# Editing an antibody against a Streptomyces acyl carrier protein

The target is an acyl carrier protein from Streptomyces, one of a family of small proteins that ferry growing fatty acid or polyketide chains between enzymes. The site spans two helices and their adjoining loops, where acidic side chains surround a small hydrophobic patch.

Target sequence: MTKGQPGGSSGRAAGEEQGTMAGAVYEKLVKILDETFGVEVEMIRAEATLSALELDSLAVAELAAMVQDEFGIKMSSADVGKGSTLAEVAAVIDAKMMSVAVAGS

Starting antibody Fv: VH: EVKLEESGGGLVQPGGSMKLSCVASGIKLSRYIASWVRQSPEKGLEWVAEIKSKKQGSATHYAASVKGRFTISRDDSKSSVYLQMNNLRPEDTGIYYCTTKKHPYGGMEYWGQGTSLTVSS VL: DIVLTQSPASLAVSLGQRATISCRASESLEKYGHSILNWFQQRPGQPPKLLIYAASELQSGVPARFSGSGSGTDFSLNIHPMEEDDTAMYFCQQGLSYPFTFGGGTKLEIK

A model of the two together, with the target as the first chain:
């Protein structure tokens, strides 16, 4: 019948950029932890909690603010805490960026 | 045990120059933000300068009273922070402390014992 | 520049009683739900020692008889019970914006 949606332009491009953005999001998060918070790079892994990286509540709030500014999204205390893993933080960022991108089209 | 040790203070004439050093042990200084804070009876505690880590571009910030005359720098391979002070004024007299913090909004956690600077004819 | 005003300038407190030192900022120190206000103790002939950061967070190795409270522009340091070793100068300091500034200090001594 129809070839379906030309997924390339909107759907497929969003999917590929999501994957690329997820990798890019995680890489930027690692860079912030390393450069601003002085976390040893060898300790930075997706399953590590922010508390395991020795970030206290003030540092987590600062991280959330930097993420908010870097990625143009809203971050709240419900989105990130000391118990959050880096994978969870990256996923929250990625989901919020996807929400903004869809709304803007 | 963390230890910061300042040196290089002394007596200097107005208009003169002096370089202060701070050597850190017991921490990996490259991961810390370093500052100089001075103290005098007349002005109390006064933040002077800050230098961020190399990965943060070693960004520097200065109090208005010293900007253009003082230069903060770091050499992480020597675990050291420096303060080059030029065109010194009597108002620069005081005890100069080296201090470090982990995070931009964190507290100044480690302090040296201070080195005394006197700018007088 | 953010001005920090401490009161009182001098305070004498009996052993075992409560000492309260106030710090008021000329503008809010709030950032992301935290107040970026630190407290330092300075004993004679010694450098400042960090007691409290982020208004109410106790620094590692500091006795629990020290506590901080307040938010926005109004802050307090409490010492309870007062001990002889607490005779010192106390300073508040804001770490929110350049230039970082200190209060004028409070001299605390045993009555």
């Amino acid at each position: 019948m129809t070839k379906g949606q030309p997924g390339g332009s909107s759907g497929r491009a969003a999917g590929e950029e999501q994957g690329t953005m997820a990798g890019a999001v995680y890489e930027k998060l690692v860079k912030i932890l390393d450069e601003t918070f002085g976390v040893e790079v060898e300790m930075i892994r997706a399953e590590a909690t922010l508390s395991a990286l020795e970030l206290d509540s003030l540092a987590v709030a600062e991280l959330a603010a930097m993420v908010q500014d870097e990625f143009g999204i809203k971050m709240s205390s419900a989105d990130v805490g000391k118990g959050s893993t880096l994978a969870e933080v990256a996923a929250v960022i990625d989901a919020k960026m996807m929400s903004v991108a869809v709304a803007g089209s | 045990e963390v230890k910061l040790e300042e040196s290089g203070g002394g007596l200097v004439q107005p208009g003169g120059s002096m370089k202060l050093s701070c050597v850190a042990s017991g921490i990996k200084l490259s991961r810390y933000i370093a500052s100089w804070v001075r103290q005098s009876p007349e002005k109390g505690l006064e933040w002077v300068a800050e230098i961020k880590s190399k990965k943060q571009g070693s960004a520097t910030h200065y109090a208005a009273s010293v900007k253009g005359r003082f230069t903060i720098s770091r050499d992480d391979s020597k675990s050291s922070v420096y303060l080059q002070m030029n065109n010194l004024r009597p108002e620069d007299t005081g005890i100069y402390y080296c201090t470090t913090k982990k995070h931009p909004y964190g507290g100044m956690e480690y302090w040296g014992q201070g080195t005394s600077l006197t700018v007088s004819s | 520049d953010i001005v920090l005003t401490q009161s009182p300038a001098s305070l004498a407190v009996s052993l075992g009683q409560r000492a309260t030192i106030s710090c008021r900022a000329s503008e809010s120190l709030e950032k992301y739900g935290h107040s970026i206000l630190n407290w330092f103790q300075q004993r004679p002939g010694q450098p400042p020692k960090l007691l409290i950061y982020a208004a109410s967070e106790l620094q590692s190795g500091v006795p629990a008889r020290f506590s901080g409270s307040g938010s926005g522009t109004d802050f307090s340091l409490n010492i309870h019970p007062m001990e002889e070793d607490d005779t010192a100068m106390y300073f508040c300091q804001q770490g929110l914006s350049y230039p970082f500034t200190f209060g004028g200090g409070t001299k605390l001594e045993i009555k």

All structures and binding effects here are computed with a model, not measured. Antibody residues are labelled HC (heavy chain) or LC (light chain) and numbered sequentially along each chain.

Initially, basic HC residues meet target D34, E40 and E54, while LC residues cover target L58, A61 and A65. Each design is compared with the baseline, the best design so far.

## LC Y53→L

LC Y53, a framework residue, rests against target D56 and hydrogen bonds to it. With leucine there, predicted binding is about the same, so the baseline stays. Leucine loses the hydrogen bond but touches both target D56 and L58, perhaps an even trade.

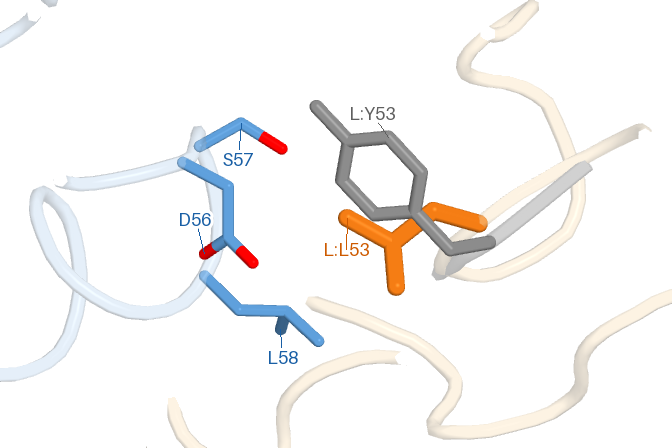
LC Y53→L near target D56, S57 and L58, with the old binder overlaid on the new pose (old side chain gray, new orange, target blue). These views use one predicted model apiece and draw its polar contacts as dashes; a bond that most other predictions lack is treated as absent in the text.

## HC K55→N

In CDR-H2, HC K55 lies against target D34 and E35, forming a salt bridge with D34. Asparagine leaves computed binding essentially unchanged and is not kept. It hydrogen bonds to target D34, which may compensate, although HC R31 also loses its salt bridge to target E40.

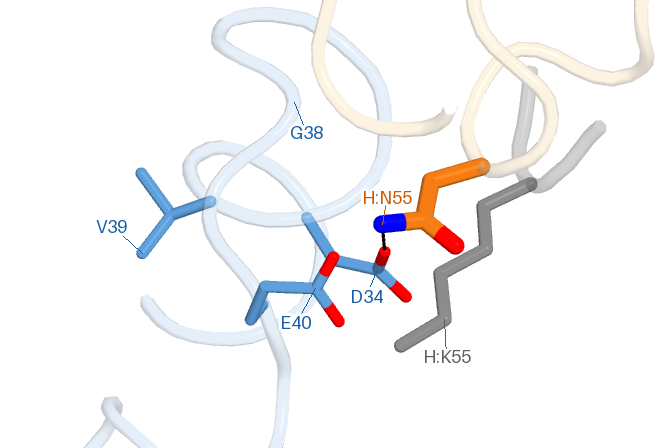
HC K55→N near target D34, G38, V39 and E40, with the old binder overlaid on the new pose.

## HC K54→E and HC E109→K

Neither HC K54 in CDR-H2 nor HC E109 in CDR-H3 consistently touches the target. With their charges swapped, the design is predicted to bind better and becomes the baseline. The new residues make no lasting contact either, so direct contacts don't explain the gain.

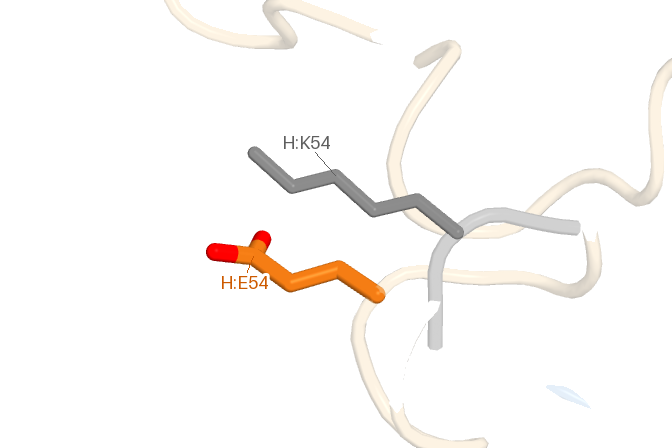
HC K54→E, with no target residue near enough to draw.

## HC Y105→T and LC I36→N

HC Y105 in CDR-H3 grazes target L58 and E62, while LC I36 in CDR-L1 sits against L58. Predicted binding is far weaker after these edits, and both are dropped. The model cannot place the antibody reliably. Polar replacements may cover the target's leucine poorly, though either edit could be responsible.

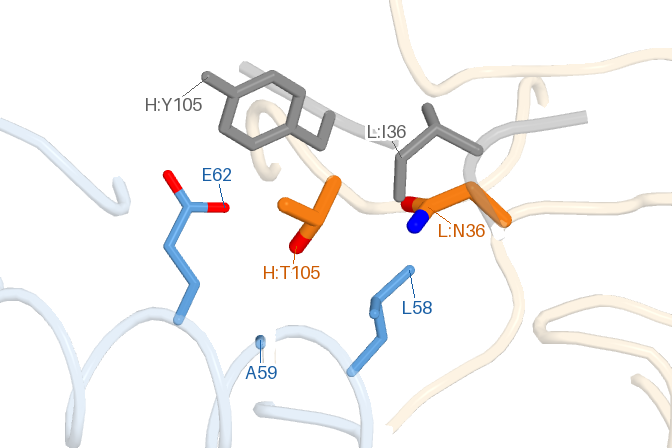
HC Y105→T and LC I36→N near target L58, A59 and E62.

## HC S53→R

HC S53 in CDR-H2 only brushes target E35. Computed binding goes up with arginine, which joins the baseline.

The longer side chain hydrogen bonds to the backbone of target E35 and T36 and lies against T36 and G38. It probably helps by reaching carbonyl oxygens near the helix's end, which suit a positive hydrogen bond donor. Elsewhere, HC Q56 gains contact with target E35, and HC K102 pairs with target E54.

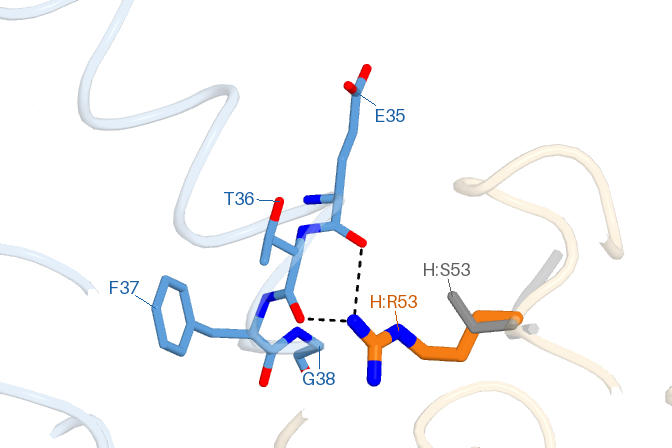
HC S53→R beside target E35, T36, F37 and G38.

## HC R31→M and HC Y105→F

HC R31 in CDR-H1 forms a salt bridge with target D34, touches G38 and E40, and hydrogen bonds to the V39 backbone. HC Y105 touches target E62. The edited design is inferior by the score and is set aside.

Methionine retains only the target E40 contact, while phenylalanine meets target L58 and E62, with a backbone hydrogen bond to the latter. Losing arginine's polar contacts might matter, but the edits' effects cannot be separated.

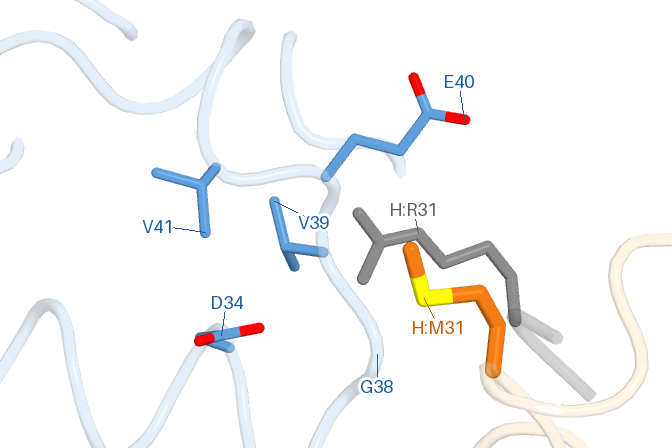
HC R31→M near target D34, G38, V39, E40 and V41.

## LC I36→Y

This edit changes only LC I36, which leans on target L58. The design is expected to be a much weaker binder, so isoleucine stays. No dependable pose emerges. A plausible inference is that the space beside target L58 fits a compact hydrophobic side chain but not a large ring.

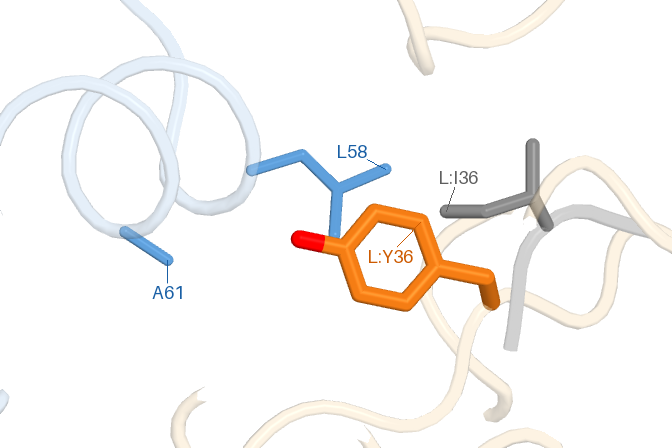
LC I36→Y beside target L58 and A61.

## HC Q56→H

HC Q56 in CDR-H2 rests on target E35. With histidine, computed binding goes down, and the baseline holds.

Histidine keeps that contact and adds a hydrogen bond to the target E35 backbone, while HC R31 gains a salt bridge to target E54. However, HC R31, HC K55 and LC H34 lose their packing against target G38, E35 and S57, respectively. The ring may shift the wider interface unfavorably.

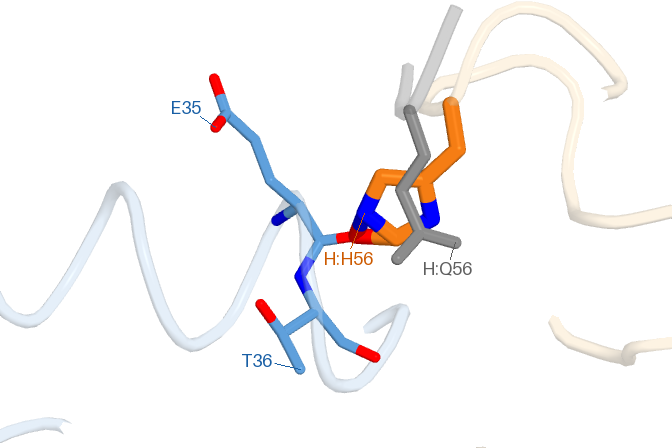
HC Q56→H beside target E35 and T36.

## HC K55→R and LC I36→F

HC K55 engages target D34 and E35, and LC I36 contacts target L58. This design is predicted to bind far worse and is discarded. Its pose is too uncertain to read. Phenylalanine is the likelier cause, given tyrosine's effect at the same position, but arginine may contribute.

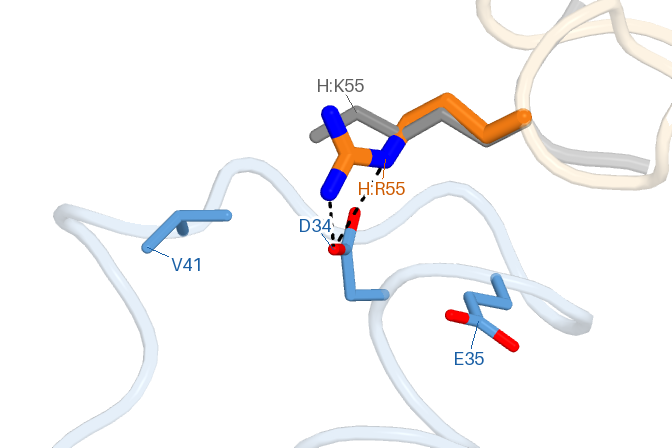
HC K55→R near target D34, E35 and V41.

## HC R31→I

HC R31 reaches target D34 and the loop from G38 to E40. Swapping in isoleucine makes little difference to predicted binding, and arginine is retained. Only the target G38 contact survives. Arginine's polar contacts therefore seem dispensable, which weakens them as an explanation for the earlier methionine design's result.

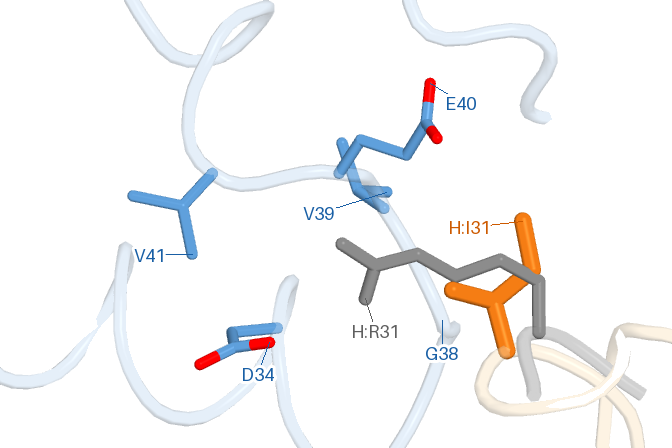
HC R31→I near target D34, G38, V39, E40 and V41.

## HC Q56→Y and LC H34→Y

HC Q56 touches target E35, while LC H34 in CDR-L1 covers target S57 and L58. With both as tyrosine, predicted binding is weaker, and neither edit is kept.

Those contacts persist, and LC Y34 also reaches target A61. HC R53 shifts, trading its hydrogen bond to the target T36 backbone for one to the D34 backbone. A ring at HC 56 may again disturb its neighbors, though this pair doesn't isolate it.

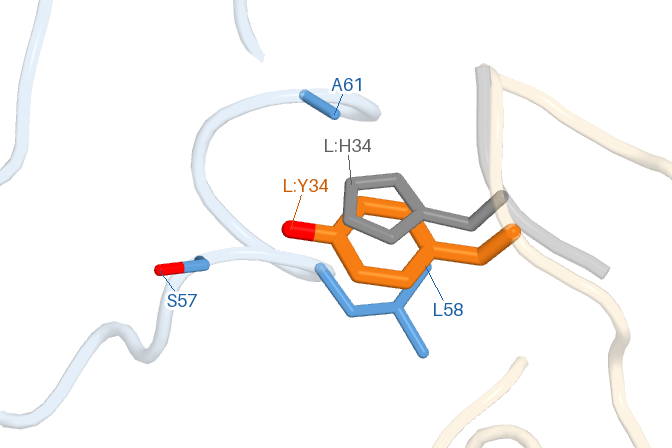
LC H34→Y beside target S57, L58 and A61.

## HC Q56→W

Here tryptophan replaces HC Q56 against target E35. Computed binding goes down sharply, so glutamine remains. The model finds no convincing pose. Together with the histidine and tyrosine designs, this suggests that the position accommodates a slim, flexible side chain better than a ring.

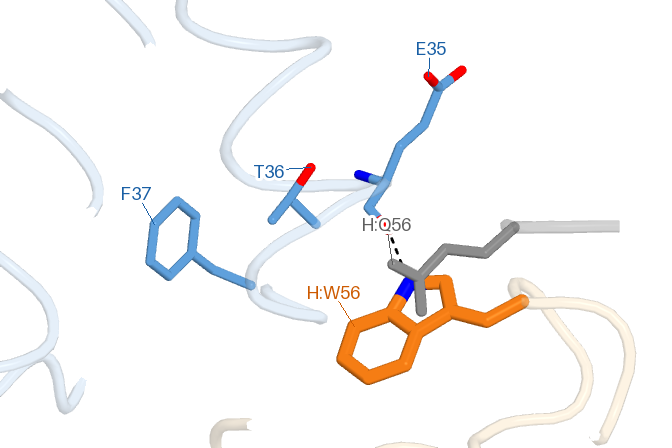
HC Q56→W near target E35, T36 and F37.

## LC Y32→D and LC Y53→F

LC Y32 in CDR-L1 lies across target A61, E62 and A65, and LC Y53 hydrogen bonds to target D56. The design is far inferior by the score, leaving the baseline unchanged.

There is no trustworthy pose, but aspartate is the main suspect. It removes a broad packing surface and puts negative charge near target E62, whereas LC 53 has already tolerated losing its hydroxyl.

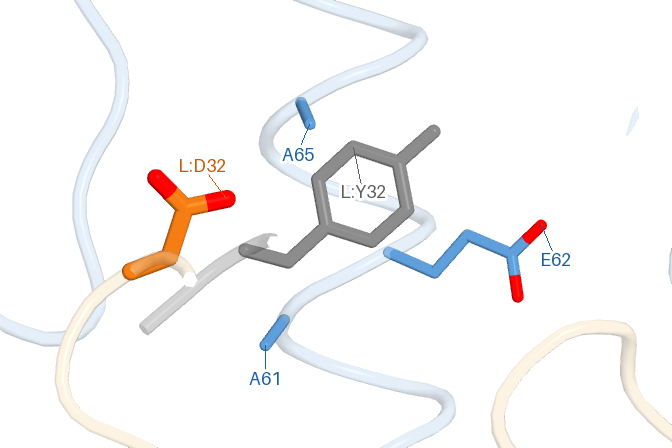
LC Y32→D beside target A61, E62 and A65.

## HC R53→H and HC H103→Y

HC R53 holds the backbone of target E35 and T36, and HC H103 in CDR-H3 touches target A59. Predicted binding stays roughly level, so the edits are not adopted.

HC H53 merely touches target T36. HC Y103 spreads over target F37, D56, L58 and A59, hydrogen bonding to D56 and the A59 backbone. Gains at one position may offset losses at the other.

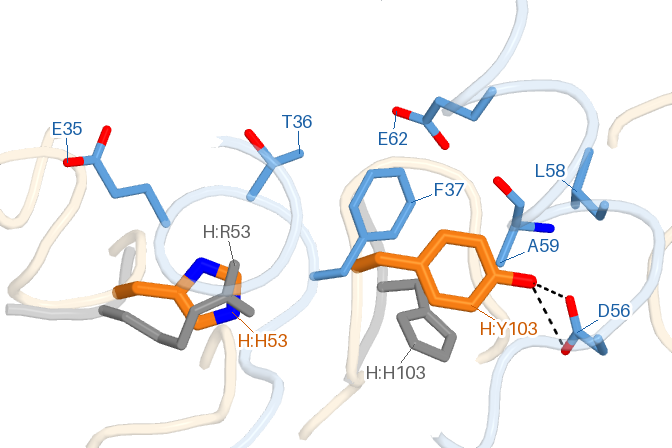
HC H103→Y and HC R53→H among target E35, T36, F37, D56, L58, A59 and E62.

## HC Y105→L and HC G107→R

In CDR-H3, HC Y105 rests on target E62, while HC G107 has no regular partner. This design is expected to be a stronger binder and becomes the baseline.

Leucine contacts target L58 and E62, with a backbone hydrogen bond to E62, and arginine forms a salt bridge with target D56. HC H103 gains a hydrogen bond to target E62, although HC K102 loses its pairing with target E54. The new salt bridge is a plausible driver, since phenylalanine at HC 105 makes similar contacts in a rejected design, but neither edit is tested alone.

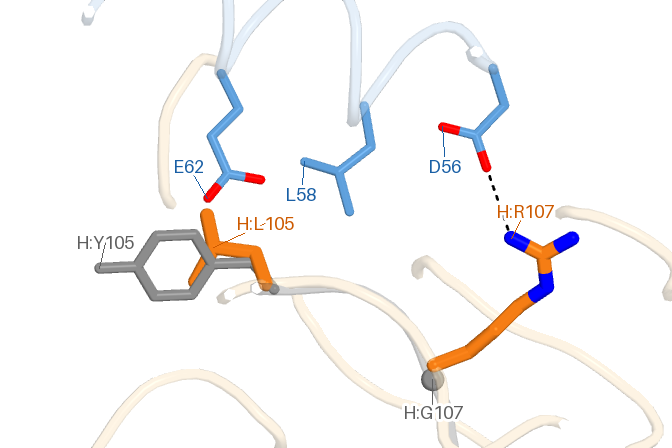
HC Y105→L and HC G107→R near target D56, L58 and E62.

## HC M108→F

HC M108 in CDR-H3 makes no sustained target contact. Predicted binding is stronger with phenylalanine, and the edit is kept. The ring has no steady target partner either, so contacts leave the gain unexplained. It might brace the loop from within.

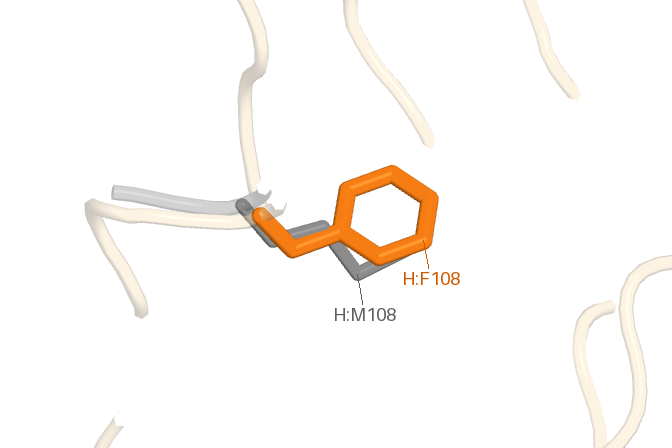
HC M108→F, with no target residue close enough to show.

## The final design

The best design carries HC S53→R, K54→E, Y105→L, G107→R, M108→F and E109→K, with the LC unchanged. It is predicted to bind far better than the start, though confidence in its modelled interface is only moderate.

Final sequence: VH: EVKLEESGGGLVQPGGSMKLSCVASGIKLSRYIASWVRQSPEKGLEWVAEIKREKQGSATHYAASVKGRFTISRDDSKSSVYLQMNNLRPEDTGIYYCTTKKHPLGRFKYWGQGTSLTVSS VL: DIVLTQSPASLAVSLGQRATISCRASESLEKYGHSILNWFQQRPGQPPKLLIYAASELQSGVPARFSGSGSGTDFSLNIHPMEEDDTAMYFCQQGLSYPFTFGGGTKLEIK

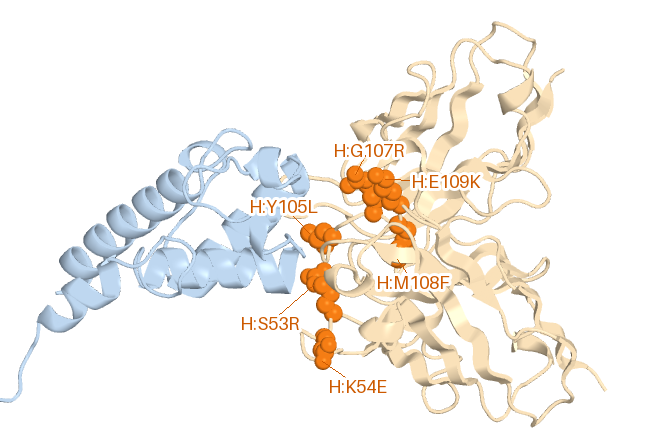
The final complex, with the target pale blue, the binder pale orange and side chains that differ from the start as orange spheres.

## What this target wants

The predictions favor long, positive side chains at particular spots: HC R53 against the backbone of target E35 and T36, and HC R107 opposite target D56. Not every salt bridge is needed, as HC 31 tolerates isoleucine and HC 55 tolerates asparagine.

Around target L58, they favor aliphatic packing from LC I36 and HC L105, with the ring of LC Y32 lying over target A61 and A65. Residues without direct contacts also count, including HC F108 and the HC E54/K109 pair.

They argue against rings at HC 56 or LC 36. Less certainly, because the evidence comes from paired edits, they also discourage small polar replacements beside target L58 and an acid at LC 32, next to target E62.